Side-chain replacements in a minibinder against acylphosphatase

The starting design was a 64-residue minibinder that laid its first and third helices against a helix and neighbouring loops of the target, acylphosphatase. All structures and binding effects here were computed, not measured, and may be mistaken.

Target: MTTVCVRAWVHGTVQGVGFRYSTQRQAKELGVKGYARNLDDGSVEVLACGEEKEVQALISWLKAGGPRSANVEKVLQEPHQPRQMPDSFTTA

Starting design: SPFPNGMTREEFIAEVMRDFFLDRADYMRRRGPRVLPSDEEDFYRRFGYVQEIAEEYADEEENQ

On binder helix 1, D23 hydrogen-bonded to the backbone of target G16, V17 and G18 and paired with target R20, while V16, D19 and F20 leaned on target Y21. Helix 3 offered glutamates to target R25 and R68. Each step began from the template, meaning the best design so far.

Step 1, E to D at position 56, gave a large predicted loss of affinity. Binder E56 had formed a salt bridge with target R68, and the variant could not be placed reliably. Aspartate keeps the charge but is a methylene shorter, so reach probably mattered.

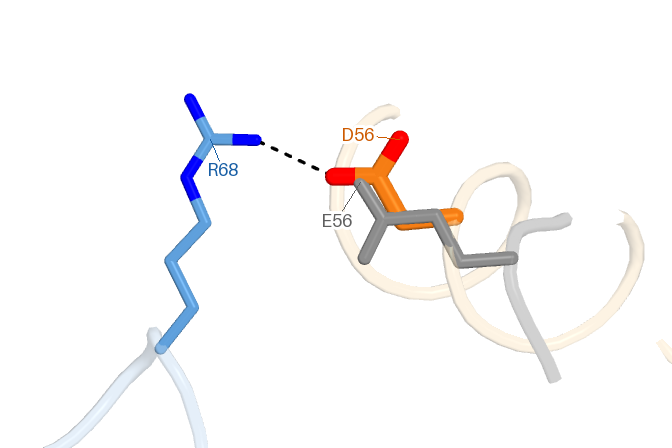
E to D at position 56 beside target R68, with the old side chain gray, the new one orange and the target blue. Each close-up shows one of several predicted models, with close polar atoms joined by dashes; a bond that most other predictions lack is treated as absent in the text.

In step 2, R to N at position 46 presumably made the binder far inferior to the template. This helix 2 arginine had rested against target T13. The variant had no dependable docking, which that modest contact hardly explains.

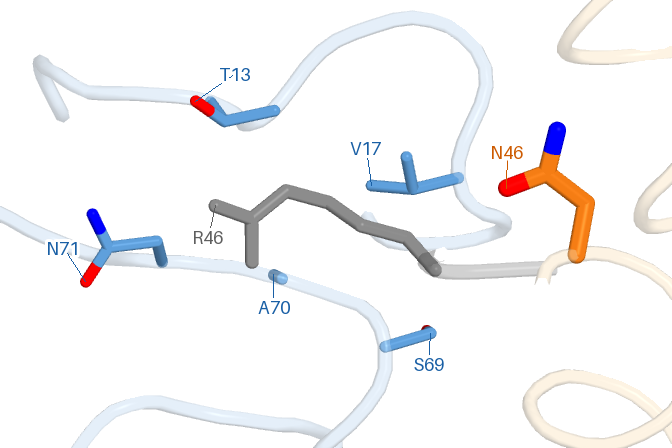
R to N at position 46, overlaid on the template's pose near target T13, V17 and S69.

The expected outcome of step 3, Y to Q at position 49, was a loss of binding. The tyrosine had lain against target R68; glutamine met target S69 instead, and binder D23 stopped pressing on target G18. The broad ring may have supported the arginine better.

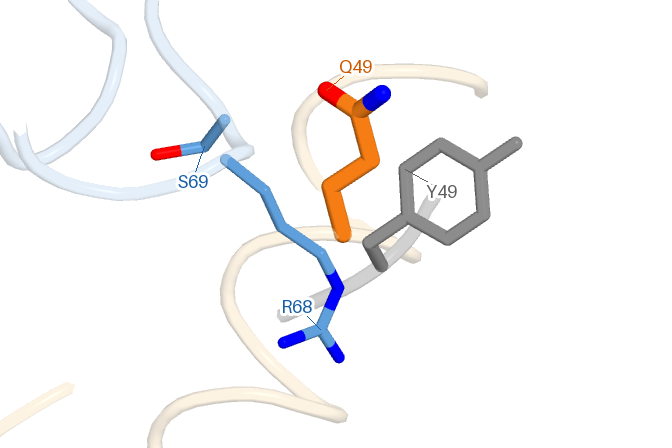
Y to Q at position 49, with target R68 and S69.

Step 4 combined D to W at position 23, R to L at 46 and Y to E at 49, and was predicted to reduce affinity sharply. No credible complex emerged. Tryptophan cannot reproduce the carboxylate's bonds to the target loop and R20, though the other replacements could also have contributed.

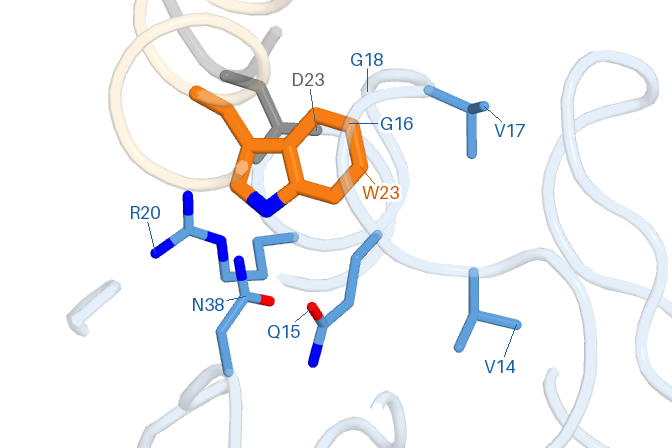
D to W at position 23, overlaid on the template's pose near target G16, V17, G18 and R20.

With step 5's D to P at position 19, R to E at 30, R to A at 46 and Y to F at 57, the modelled grip was far worse. Placement became uncertain. Proline may have disrupted helix 1, and phenylalanine lacks the hydroxyl that likely bonded to target S22, but neither was tested alone.

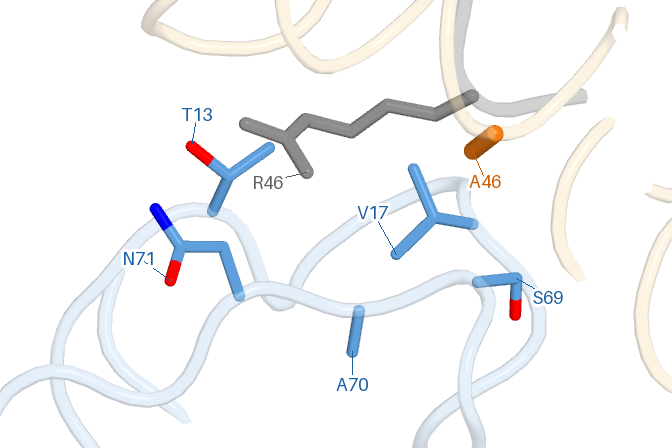
R to A at position 46, near target T13, V17 and S69.

Step 6, D to A at position 19, gave a predicted affinity gain and became the template. Both residues touched target Y21, while binder I53 lost contact with target R68. Alanine favors helices and plausibly suited the aromatic neighbour better than a charged group did.

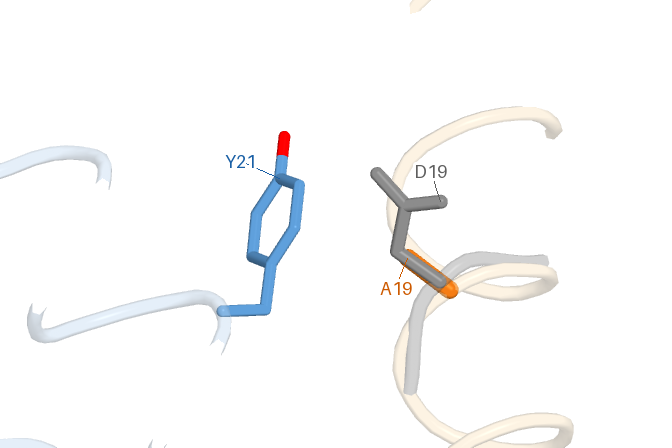
D to A at position 19, beside target Y21.

In step 7, D to S at position 42 presumably left binding much inferior to the template's. The aspartate had only grazed target T13, yet the variant found no convincing position. The contacts do not account for this.

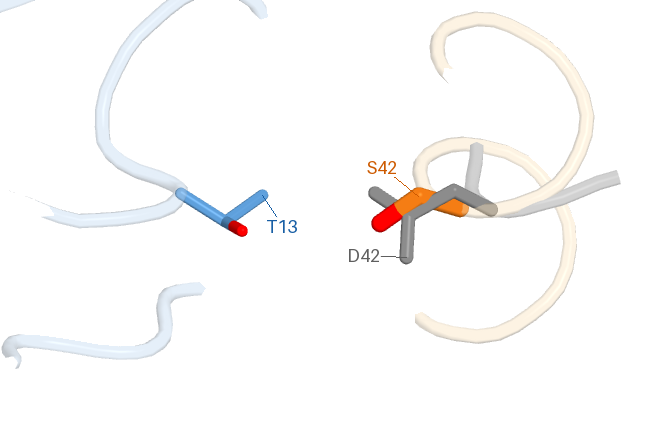
D to S at position 42, with target T13.

The computed outcome of step 8, E to M at position 52, was no real change in binding, so the template stayed. Methionine traded the salt bridge with target R68 for packing against it, and binder I53 regained contact with that arginine. Packing apparently made up for the charge pair.

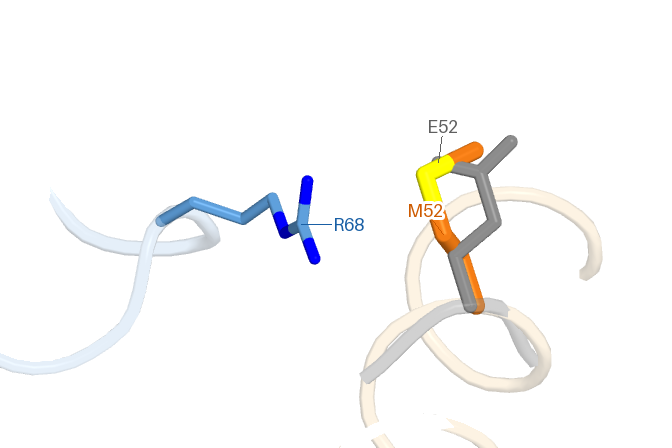
E to M at position 52, beside target R68.

Step 9, I to D at position 53, was predicted to reduce affinity greatly. Isoleucine had sat against target S69. Aspartate formed a salt bridge with target R68, but the binder shifted, its F20 leaving target G18 and Y21 and its F47 leaving target V17. The new pair seemingly could not repay the lost packing.

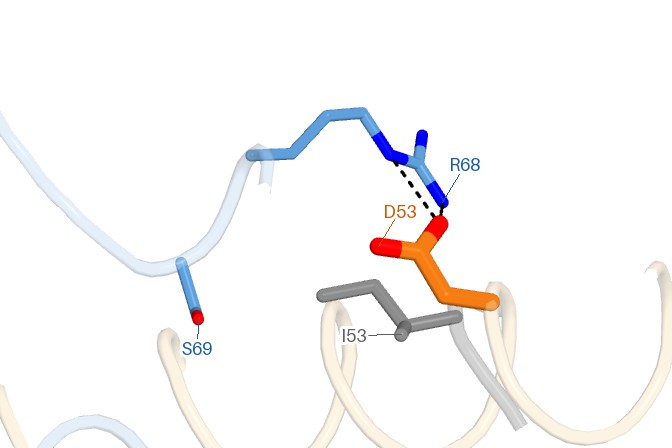
I to D at position 53, with target R68 and S69.

With E to D at position 61 in step 10, the binder was expected to grip far worse. Binder E61 had paired with target R25, and the variant lacked a trustworthy pose. As at position 56, the shorter acid may have reached poorly.

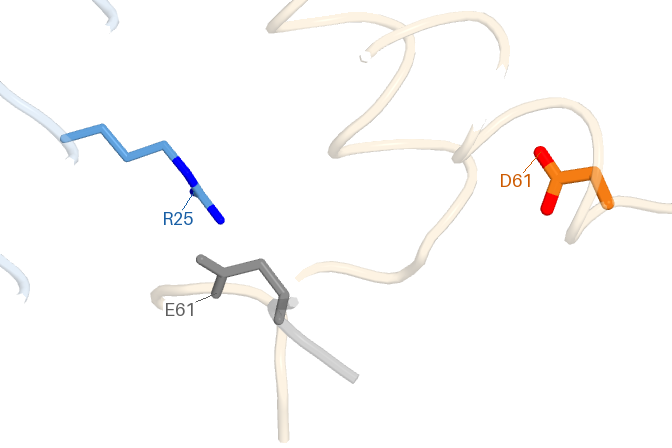
E to D at position 61, overlaid on the template's pose beside target R25.

Step 11 made A to Y at position 19, D to Q at 23, R to Y at 24 and Q to K at 64, for a large predicted affinity loss. Binder Y19 still met target Y21, and K64 formed a salt bridge with target E29. Binder Q23, however, bonded only to target G18, giving up the bonds to G16 and V17 and the salt bridge with R20. That is a likely cause, though not an isolated one.

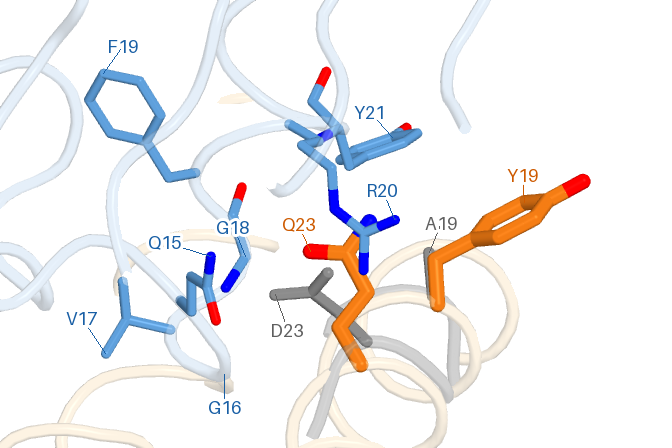
D to Q at position 23 and A to Y at 19, with target Q15 through Y21.

In step 12, R to T at position 24 presumably made the binder superior to the template, and it was kept. Arginine had simply touched target G16, whereas threonine hydrogen-bonded to its backbone. Binder R45 also engaged target T13 and S69, while binder R46, F47 and Y49 gave up contacts, so the new bond may be only part of the reason.

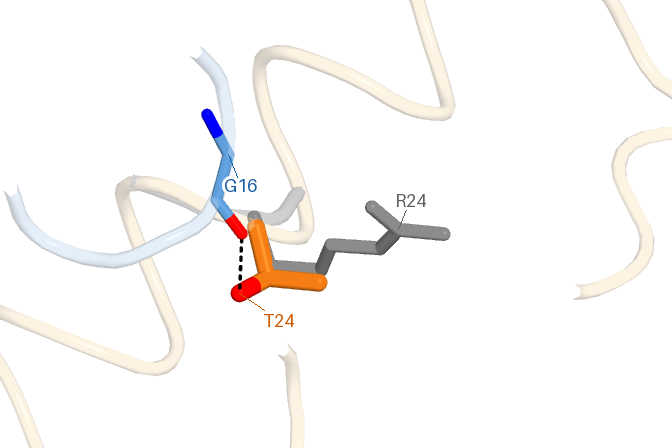
R to T at position 24, beside target G16.

For step 13, N to G at position 5, F to W at 21, T to Y at 24 and G to P at 48, the predicted outcome was a gain in binding, and all were carried forward. Binder Y24 merely brushed target G16, without threonine's hydrogen bond, and the other replaced residues made no lasting target contact. Binder Y49 gained target S69, but F20 and R45 lost contacts, leaving the gain unexplained.

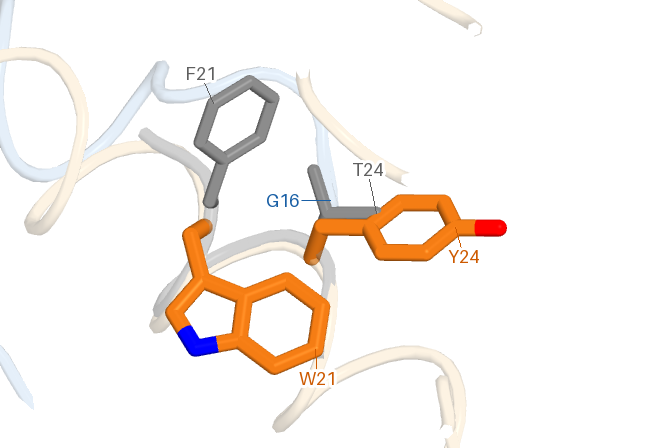
T to Y at position 24 and F to W at 21, with target G16.

Step 14, E to R at position 15, P to A at 33 and F to Y at 43, was predicted to enhance affinity and became the template. None of these positions consistently touched the target before or after. Binder F20 returned to target Y21, which suggests an indirect effect.

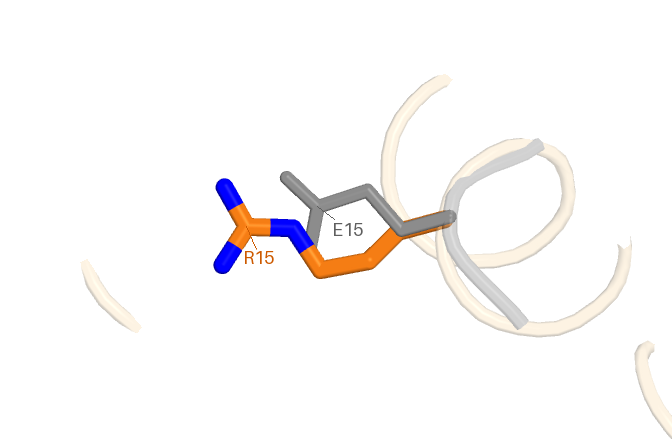
E to R at position 15, with no target residue near enough to draw.

With I to R at position 53 in step 15, the modelled grip was much weaker. Isoleucine had nestled against target R68 and S69. Arginine still touched R68 but brought positive charges together. Since aspartate also fared badly, this spot probably prefers a nonpolar side chain.

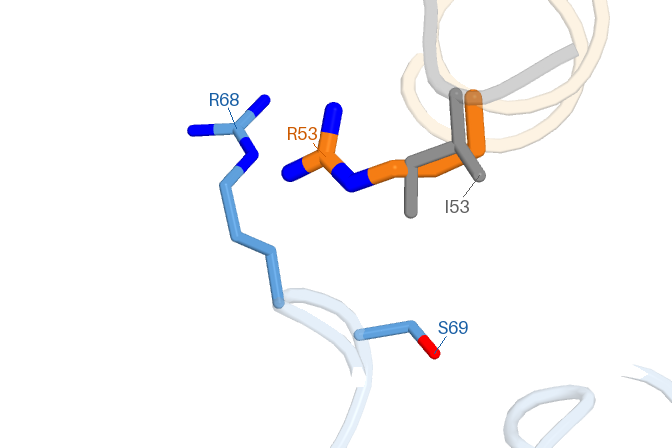
I to R at position 53, with target R68 and S69.

Step 16 joined F to Q at position 12, D to F at 23, I to G at 53 and E to D at 61, giving a steep predicted drop in affinity. The complex was no longer well defined. The binder had lost its loop-binding carboxylate and its I53 side chain, and the replacement at 61 had already been costly alone.

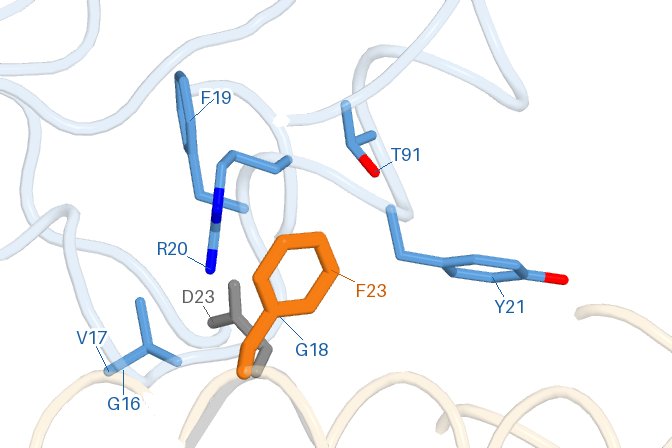
D to F at position 23, overlaid on the template's pose near target G16 through Y21.

In step 17, A to I at position 19, L to R at 36, D to A at 42 and P to G at 48 presumably left binding on par with the template, which was retained. Binder I19 still met target Y21, and the other replaced residues had no persistent target contact. Binder F20 slipped off target Y21, and D23 lost its bond to target G16 and its packing against G18, without evident net cost.

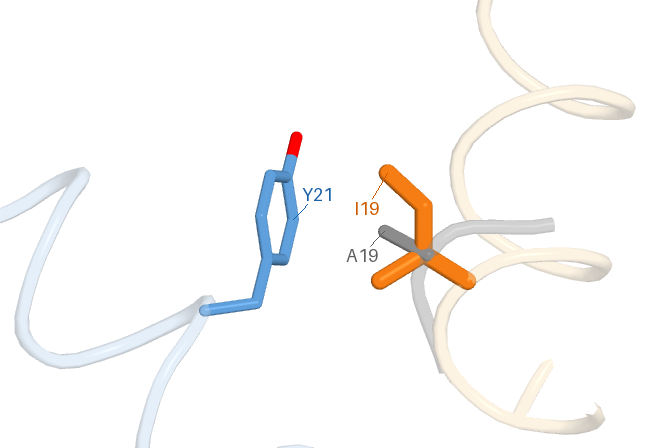
A to I at position 19, beside target Y21.

For step 18, V to L at position 16, F to L at 20, D to I at 23 and E to Q at 52, the computed outcome was a large loss of binding. No reliable arrangement appeared. Isoleucine cannot make aspartate's polar contacts, although altered packing at target Y21 or the lost charge beside target R68 may have contributed.

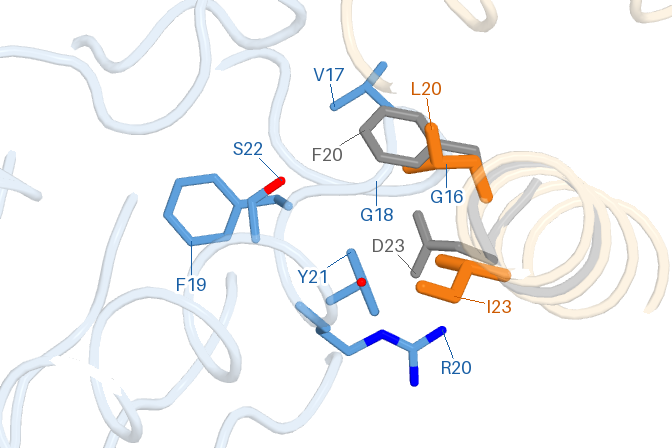
D to I at position 23 and F to L at 20, overlaid on the template's pose near target G16 through S22.

The best design came from step 14 and was predicted to bind far better than the start, with a confidently modelled interface. Its new residues were G5, R15, A19, W21, Y24, A33, Y43 and P48.

Final design: SPFPGGMTREEFIARVMRAFWLDYADYMRRRGARVLPSDEEDYYRRFPYVQEIAEEYADEEENQ

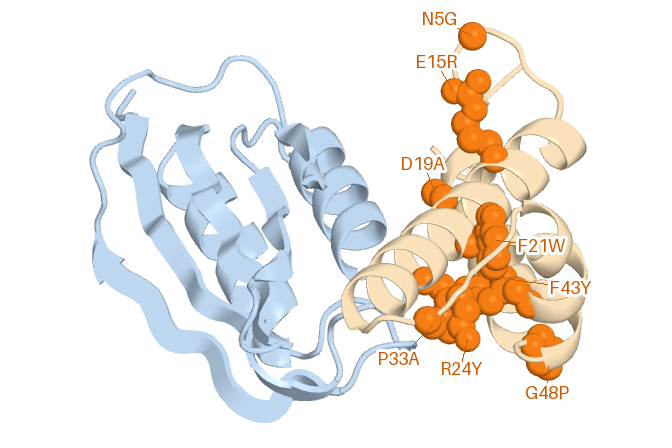
The final complex, with the target pale blue, the binder pale orange and side chains differing from the start as orange spheres.

The predictions favored aspartate at binder position 23, facing the backbone of target G16 to G18 and sharing target R20 with binder D26. Every variant without it fared far worse, though each carried other replacements. Around target Y21 they favored nonpolar binder residues, V16, A19 and F20, with Y57 also bonding to target S22.

On helix 3, they favored full-length glutamates at 56 and 61 for target R68 and R25, isoleucine at 53, and tyrosine over glutamine at 49, while 52 accepted glutamate or methionine. They argued against shorter acids at 56 or 61, either charge at 53, and assuming that lightly touching positions such as 42 and 46 are always safe to change.